A nanobody against a Bacillales post-transcriptional regulator

The target is a post-transcriptional regulator from Bacillales, or possibly one domain of it: MEMHHWYAQVASLCESKAEEFGLLGYENVGPKDIWECVVSTYKQEPPLHQLVNDILSLKPNKYMNYLMVQMYKNS

The starting binder is a 114-residue nanobody: QVQLQESGGGLVQAGGSLRLSCAASGSISSTILDGWYRQAPGKQREFVAISIDDFRHYAGSVKGRFTISRDNAKNTVYLQMNSLEPEDTAVYYCNVYAGFRAYWGQGTQVTVSA

Predicted complex (target, then binder):
């Protein structure tokens, strides 16, 4: 699902989440990485407020699970 | 730490207006998100409005009638509610996101009589 039309409106939230992960020791996480992780879970485009909540509530373990799944798919 | 306290609720007749305030105990000038949600008895909490930087987004049921805003000098977020309807009756909650955390108020009751 392509949701790029919302990215500009929520980019500052993705930046904040990436900064949070960096302070917790998860290096090399950018705002686009946060964005891709969150949007990868949707089958249908959610309401904007749900997208906002999902960005702000994202935890490092969920992001790390996403990365593991991506690595498996690419192997 | 930020503590939030809503005020400005009350009883109003349909077609009337109220302005809700959400006063913060600390500075909110660095916050990147403000929000308002509401919960009617027996229902789940529902989205009303969010503000991200300069972008504003509203639930379809309140768009054109409600306006979210903030005053950094007063550390206060507002919800202006016009053309109120009985279906707007609920407890209204504000939130802000600051310091990588969401903060919520305790709510203010709005009751709209027919």
């Amino acid at each position: 699902m392509e949701m790029h039309h919302w990215y500009a409106q929520v980019a500052s939230l993705c930046e904040s989440k990436a900064e949070e992960f960096g302070l917790l020791g998860y290096e090399n996480v950018g705002p686009k990485d946060i964005w891709e992780c969150v949007v990868s879970t949707y089958k249908q485009e959610p309401p904007l407020h749900q997208l906002v909540n999902d960005i702000l509530s994202l935890k490092p373990n969920k992001y790390m699970n996403y990365l593991m799944v991506q690595m498996y798919k690419n192997s | 730490q930020v503590q939030l306290q809503e005020s400005g609720g009350g009883l109003v007749q349909a077609g009337g207006s109220l302005r809700l305030s959400c006063a913060a105990s600390g500075s909110i000038s660095s916050t990147i998100l403000d929000g308002w949600y509401r919960q009617a008895p027996g229902k789940q909490r529902e989205f009303v409005a969010i503000s991200i930087d300069d972008f504003r987004h509203y639930a379809g049921s309140v768009k054109g009638r409600f306006t979210i805003s903030r005053d950094n000098a007063k550390n206060t977020v507002y919800l202006q509610m016009n053309s109120l309807e009985p279906e707007d009756t609920a407890v209204y909650y504000c939130n802000v996101y600051a310091g990588f955390r969401a903060y919520w108020g305790q709510g203010t009751q709005v009751t709209v009589s027919a």

Both chains are numbered sequentially, without antibody conventions. All structures are computed, and so is every verdict on whether a change helps, harms or preserves binding.

The nanobody sits on a helical face of the target. Its Ile32 (CDR1) and Ile52 (CDR2) meet target Leu13. Also in CDR2, Asp53 hydrogen-bonds to target Ser12, Phe55 lies against target Trp6, Gln9 and Leu48, and His57 touches the same Leu48. Framework Phe47 rests on target His49. In CDR3, Tyr97 contacts target Leu56, and Phe100 covers target Glu19, Glu20 and Leu23. Each variant mutates the reference, the best nanobody so far, beginning with this one.

Variant 1. T31A and I32L alter CDR1, and A102L alters CDR3. Of the old residues, only Ile32 has a steady contact, with target Leu13. The variant scores above the start and becomes the reference. Leu32 reaches target Ser12 as well as Leu13, Leu102 grazes target Leu56, and Ala31 makes no lasting contact. A little more nonpolar coverage may explain the gain, but no single mutation can be credited.

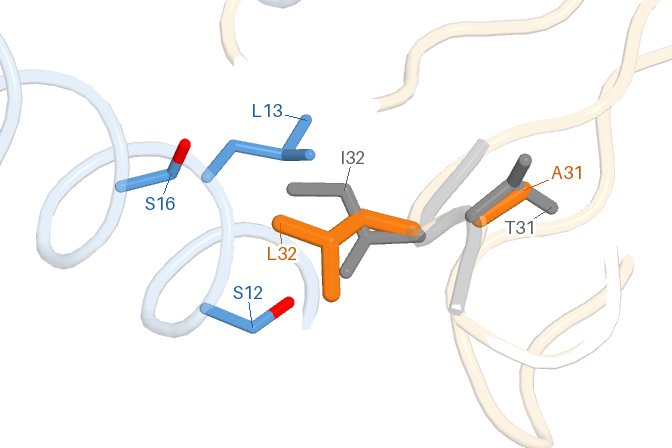
I32L and T31A near target Ser12, Leu13 and Ser16, with old side chains gray, new ones orange and target residues blue. The close-ups each come from a single predicted structure, whose polar contacts are dashed; the text goes by what most predictions agree on, which may be fewer bonds.

Variant 2. L33P in CDR1 joins Y97R and F100L in CDR3. In the reference, Leu33 touches target Leu13, Tyr97 hydrogen-bonds to target Ser16 and contacts Leu56, and Phe100 spans target Ser16, Glu19, Glu20 and Leu23. The combination is computed to be strongly unfavorable. The nanobody adopts another pose: Pro33 has no steady partner, Arg97 hydrogen-bonds to target Asn65 and touches Met68, and Leu100 meets target Tyr26. Losing two rings and a leucine probably removes too much support for the original arrangement.

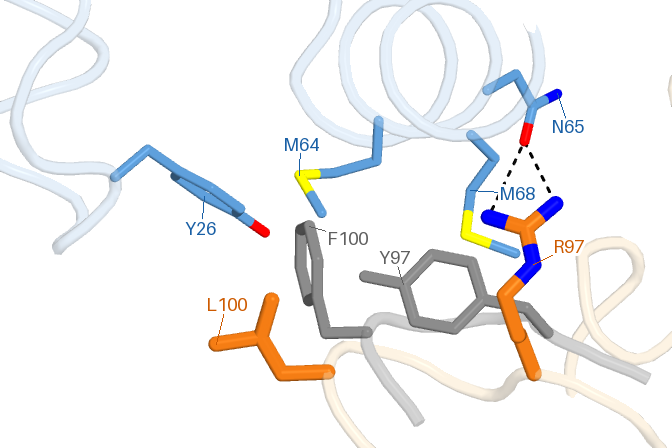
F100L and Y97R with target Tyr26, Met64, Asn65 and Met68, the old binder superposed on the variant's pose.

Variant 3. I52A and D53Q change the CDR2 residues that touch target Leu13 and Ser12, respectively, while F100Q replaces the ring over target Ser16 to Leu23. This scores far below the reference. No reliable placement emerges, so new contacts cannot be read. Alanine is short and glutamine polar, which plausibly weakens two separate nonpolar contacts at once.

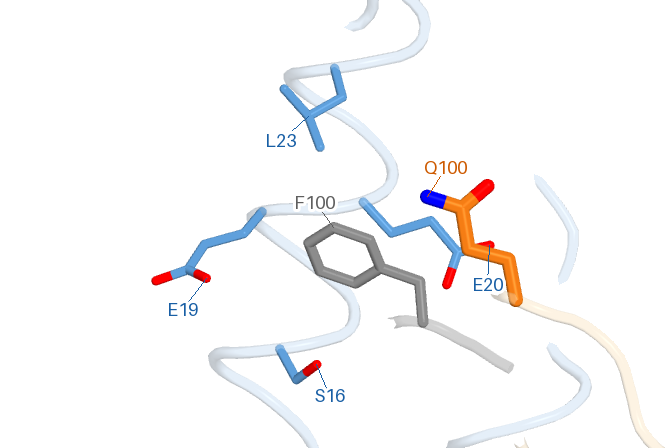
F100Q beside target Ser16, Glu19, Glu20 and Leu23.

Variant 4. L32I, L33F and I52L exchange the three hydrophobic residues around target Leu13, and Y97L replaces the tyrosine at target Ser16 and Leu56. The result is computed to be highly unfavorable. Ile32 keeps its predecessor's partners, Phe33 reaches target Leu13, Val52 and Leu56, and Leu52 touches target Val10 and Leu13. Binder Ile50 gains target Val52, and Leu102 settles against target Leu56. Leu97 keeps Leu56 but cannot hydrogen-bond to Ser16. That loss or a poorer fit could be responsible; the added contacts evidently do not ensure a better design.

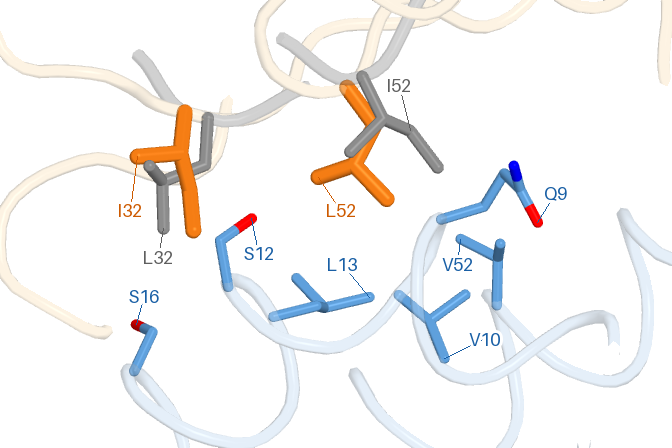
I52L and L32I among target Gln9, Val10, Ser12, Leu13, Ser16 and Val52.

Variant 5. I52L and D53R in CDR2 accompany Y97K and F100V in CDR3. The old residues cover target Leu13, Ser12, Ser16 with Leu56, and the Ser16 to Leu23 stretch, respectively. The variant scores well below the reference, and its position on the target is unresolved. Neither flexible, charged lysine nor small valine offers a broad flat surface, so losing both CDR3 rings is a reasonable suspect.

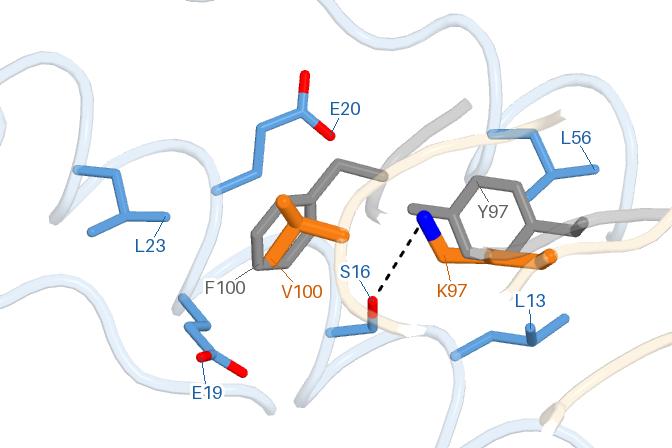
F100V and Y97K with target Leu13, Ser16, Glu19, Glu20, Leu23 and Leu56.

Variant 6. L32I restores the starting residue at target Ser12 and Leu13, D34E lengthens a CDR1 acid with no steady partner, and H57N replaces the histidine at target Leu48. This scores about level with the reference, which stays. Ile32 and Asn57 keep the existing contacts, Glu34 finds none, and binder Leu33 adds target Val52. Position 32 seems to accept either isomer, and position 57 appears not to need a ring.

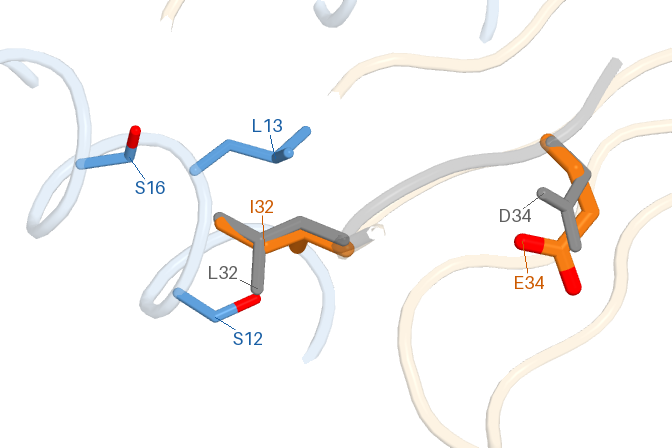
L32I and D34E near target Ser12, Leu13 and Ser16.

Variant 7. L32I now comes with R56K and H57D in CDR2. Leu32 touches target Ser12 and Leu13, His57 touches target Leu48, and binder Arg56 has no regular partner. The change is computed to be roughly neutral and is not kept. Ile32 and Asp57 preserve those contacts, and Lys56 remains free. Binder Leu33, Ile50 and Tyr97 pick up target Val52, His49 and Leu13, respectively, without evident benefit. Tolerance of an acid beside a leucine suggests that position 57 is partly exposed to water.

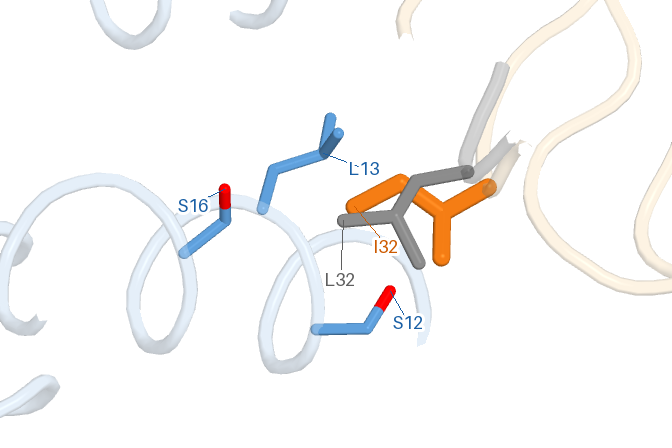
L32I beside target Ser12, Leu13 and Ser16.

Variant 8. S30G in CDR1 and A98I in CDR3 change residues without steady contacts. D53L removes the aspartate hydrogen-bonded to target Ser12, and H57D again replaces the histidine at target Leu48. The set is computed to be favorable, and all four mutations enter the new reference. Leu53 only brushes Ser12, Asp57 still meets Leu48, and Gly30 and Ile98 make no lasting contact. Binder Tyr97 now lies against target Leu13 and Ser16 while keeping its hydrogen bond. Better seating of this ring may contribute, though the responsible mutation is not isolated. The Ser12 hydrogen bond is dispensable here.

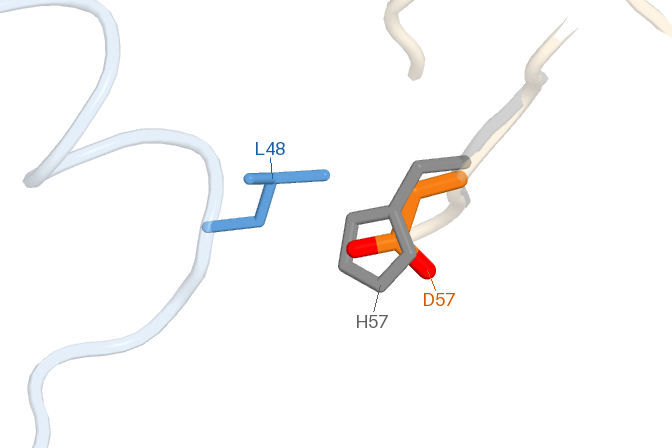
H57D next to target Leu48.

Variant 9. L32F and L33V resize the CDR1 leucines, which between them now cover target Ser12, Leu13 and Val52. Y97R replaces the tyrosine at target Leu13, Ser16 and Leu56. The variant falls far below the new reference, with no dependable pose. All three mutations border Leu13, where altered shapes and a positive charge could spoil a close nonpolar fit.

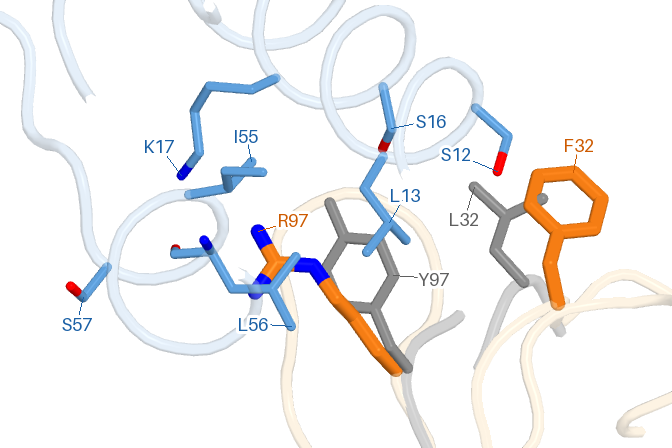
Y97R and L32F superposed on the reference pose, near target Ser12, Leu13, Ser16 and Leu56.

Variant 10. L33N, L53I, F100L and L102Q involve all three loops. Leu33 contacts target Leu13 and Val52, and Phe100 covers target Ser16 to Leu23, while Leu53 and Leu102 only skim target Ser12 and Leu56. Together they are computed to be strongly unfavorable, and the nanobody cannot be placed with confidence. A polar amide between two aliphatic target residues and the missing ring at 100 seem likelier causes than the two marginal contacts.

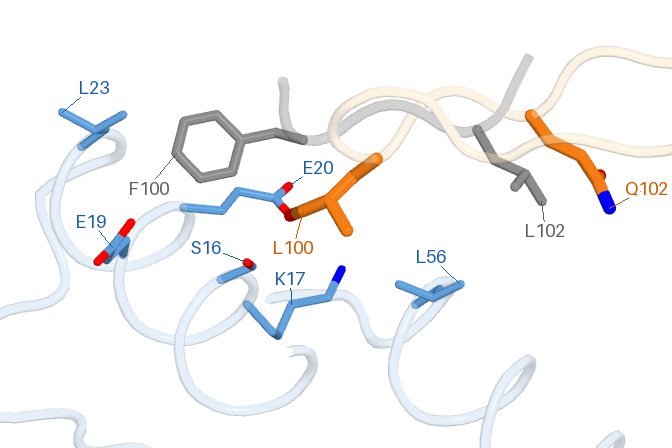
F100L and L102Q with target Ser16, Glu19, Glu20, Leu23 and Leu56.

Variant 11. F55H changes the CDR2 ring against target Trp6, Gln9 and Leu48. Y97M replaces the tyrosine at target Leu13, Ser16 and Leu56, and L102W enlarges a residue at the edge of Leu56. This scores much lower than the reference and yields no trustworthy complex. Histidine is more polar than phenylalanine, methionine lacks tyrosine's ring and hydroxyl, and tryptophan may crowd its neighbors; any of these could matter.

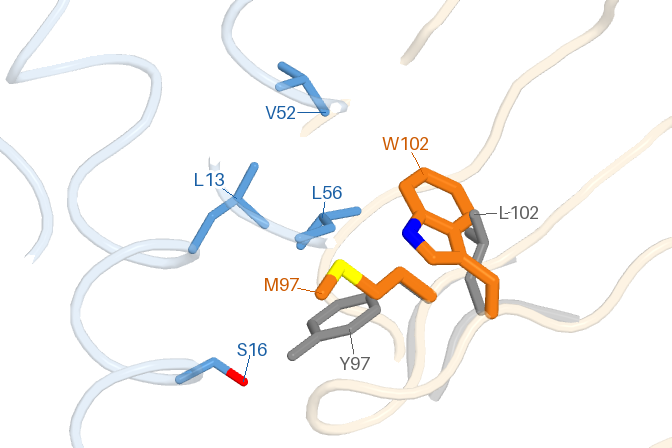
Y97M and L102W superposed on the reference pose, with target Leu13, Ser16, Val52 and Leu56.

Variant 12. L32F enlarges the leucine at target Ser12 and Leu13, F55R puts a charge in place of the ring at target Trp6, Gln9 and Leu48, and F100Y adds a hydroxyl to the ring over target Ser16 to Leu23. The computed effect is large and unfavorable, leaving the pose uncertain. The conservative F100Y cannot be judged in this company, since the other two mutations could each disrupt packing.

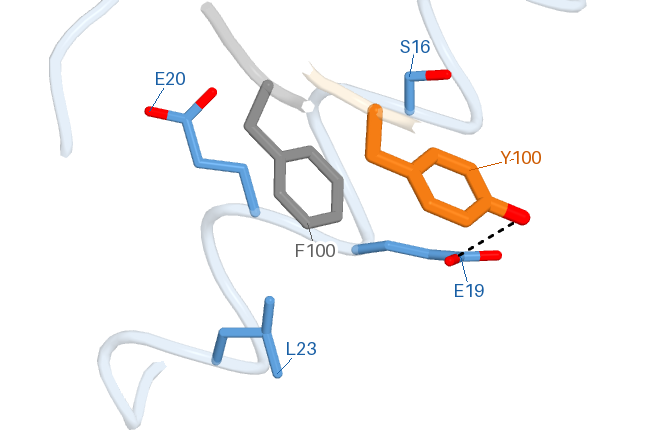
F100Y beside target Ser16, Glu19, Glu20 and Leu23.

Variant 13. L32A shortens the side chain on target Ser12 and Leu13, I50V trims a CDR2 residue touching target Val52, and L102Y puts a ring where leucine grazes target Leu56. The variant scores far below the reference and lacks a convincing pose. Although Phe55, Tyr97 and Phe100 remain, the shorter side chains may leave gaps between them, or Tyr102 may fit poorly.

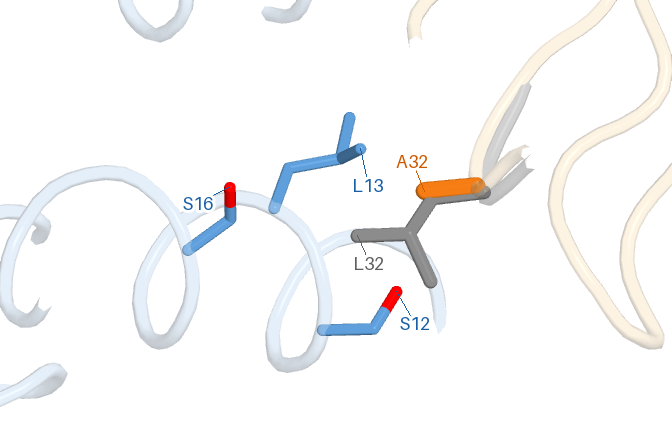
L32A superposed on the reference pose, near target Ser12, Leu13 and Ser16.

Variant 14. D54G and R56P in CDR2 and R101T in CDR3 remove three charges, none in steady contact with the target. The score is essentially unchanged, and the reference stands. The new residues also stay clear. Binder Ile50 gains target His49 and Ile52 gains target Leu48 and Val52, while Leu33 loses target Leu13 and Tyr97 loses its packing against target Leu13 and Ser16. These shifts may offset each other, and the three charges appear unnecessary.

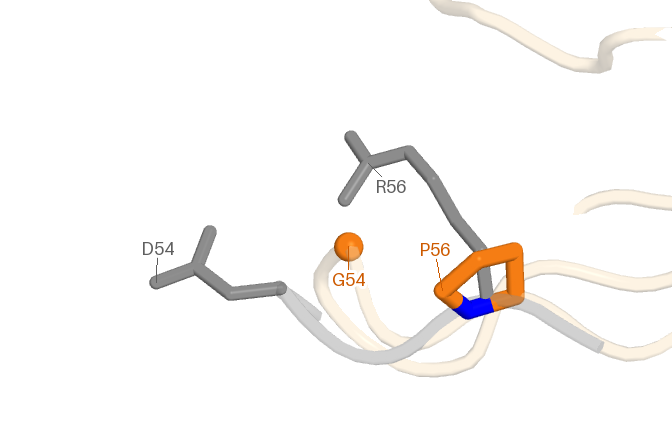
D54G and R56P, with no target residue close enough to be drawn.

Variant 15. L32G, L53F, F55N and F100M are combined. Leu32 touches target Ser12 and Leu13, Leu53 skims Ser12, and the phenylalanines lie at opposite ends of the site, against target Trp6 and Leu23 among others. This is computed to be highly unfavorable, with no well-defined placement. A new ring at 53 apparently cannot make up for losing both outer rings and a central side chain.

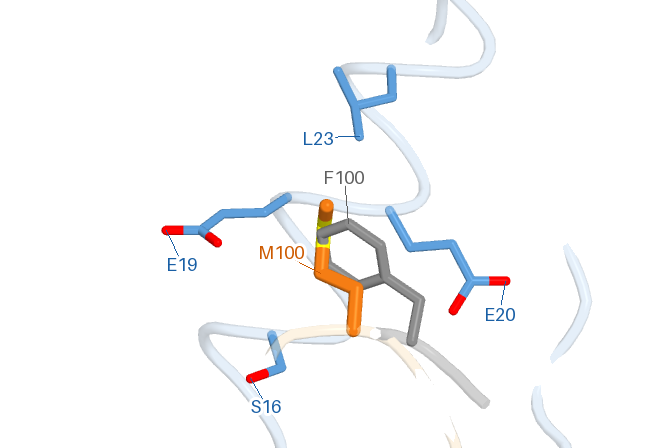
F100M with target Ser16, Glu19, Glu20 and Leu23.

Variant 16. L32S, L33W and I52N replace the aliphatic trio around target Leu13, and F100N replaces the ring over target Ser16 to Leu23. The variant lands well below the reference, and no credible pose is found. Serine and asparagine are costly to strip of water against nonpolar surfaces, and tryptophan may be too bulky for the space near target Val52.

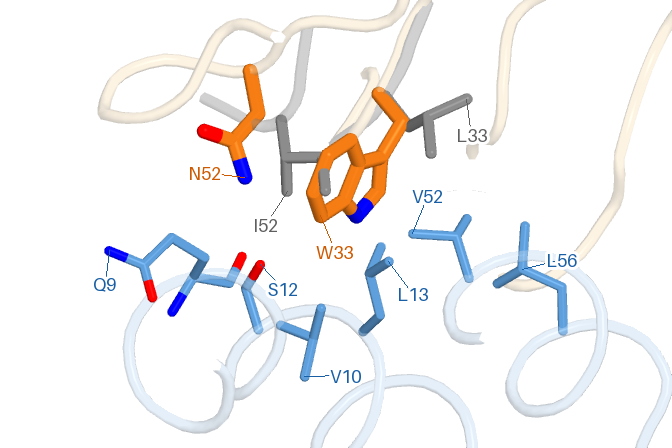
L33W and I52N superposed on the reference pose, near target Val10, Leu13, Val52 and Leu56.

Variant 17. D54G and D57N in CDR2 come with I98V and R101V in CDR3. Only Asp57 has a steady partner, target Leu48. The variant scores on a par with the reference and is not adopted. Asn57 keeps that contact and the other new residues make none, while binder Ile50 gains target His49 and Leu33 loses target Leu13. The mutations seem to be peripheral, and the charge at 57 appears to matter little.

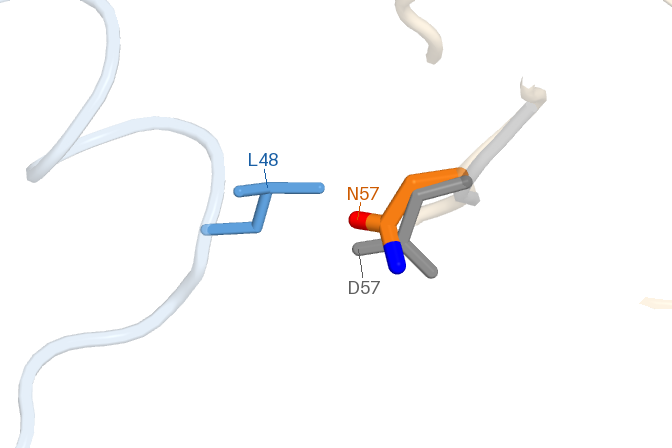
D57N next to target Leu48.

The best design is variant 8, which carries S30G, T31A, I32L, D53L, H57D, A98I and A102L. It scores far above the start, and its predicted interface is of moderate confidence.

Final sequence: QVQLQESGGGLVQAGGSLRLSCAASGSISGALLDGWYRQAPGKQREFVAISILDFRDYAGSVKGRFTISRDNAKNTVYLQMNSLEPEDTAVYYCNVYIGFRLYWGQGTQVTVSA

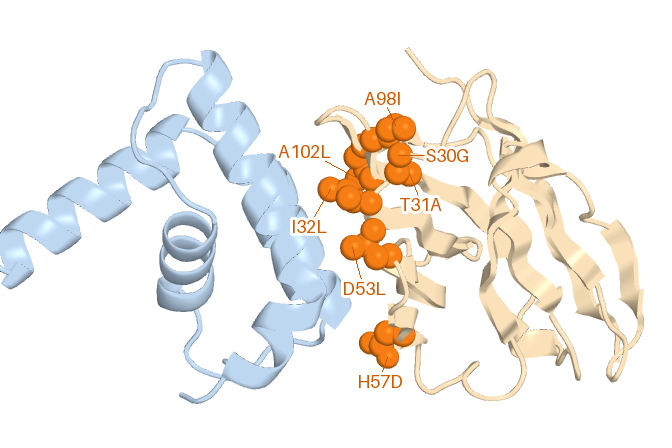
The whole final complex, with the target pale blue, the binder pale orange and side chains that differ from the start as orange spheres.

The predictions favor an aliphatic center surrounded by aromatic rings. Binder Leu32, Leu33 and Ile52 gather around target Leu13, with Leu33 and Ile50 covering target Val52. Medium-sized hydrophobic side chains suit this center, and position 32 takes leucine or isoleucine. Binder Phe55 lies against target Trp6, Gln9 and Leu48, and Phe100 covers target Ser16, Glu19, Glu20 and Leu23. Tyr97 supplies both a ring for target Leu13 and Leu56 and a hydrogen bond to Ser16. Framework Phe47, on target His49, is untested.

The edges are more permissive. Position 57 accepts histidine, asparagine or aspartate, position 53 can do without its hydrogen bond, and positions 54, 56 and 101 need no charge. The predictions argue against replacing the rings at 55, 97 and 100, and against shrinking, enlarging or adding polarity to the central cluster. Every variant that does so scores far below its reference, although each carries several mutations, so the evidence is firmer for the pattern than for any single residue.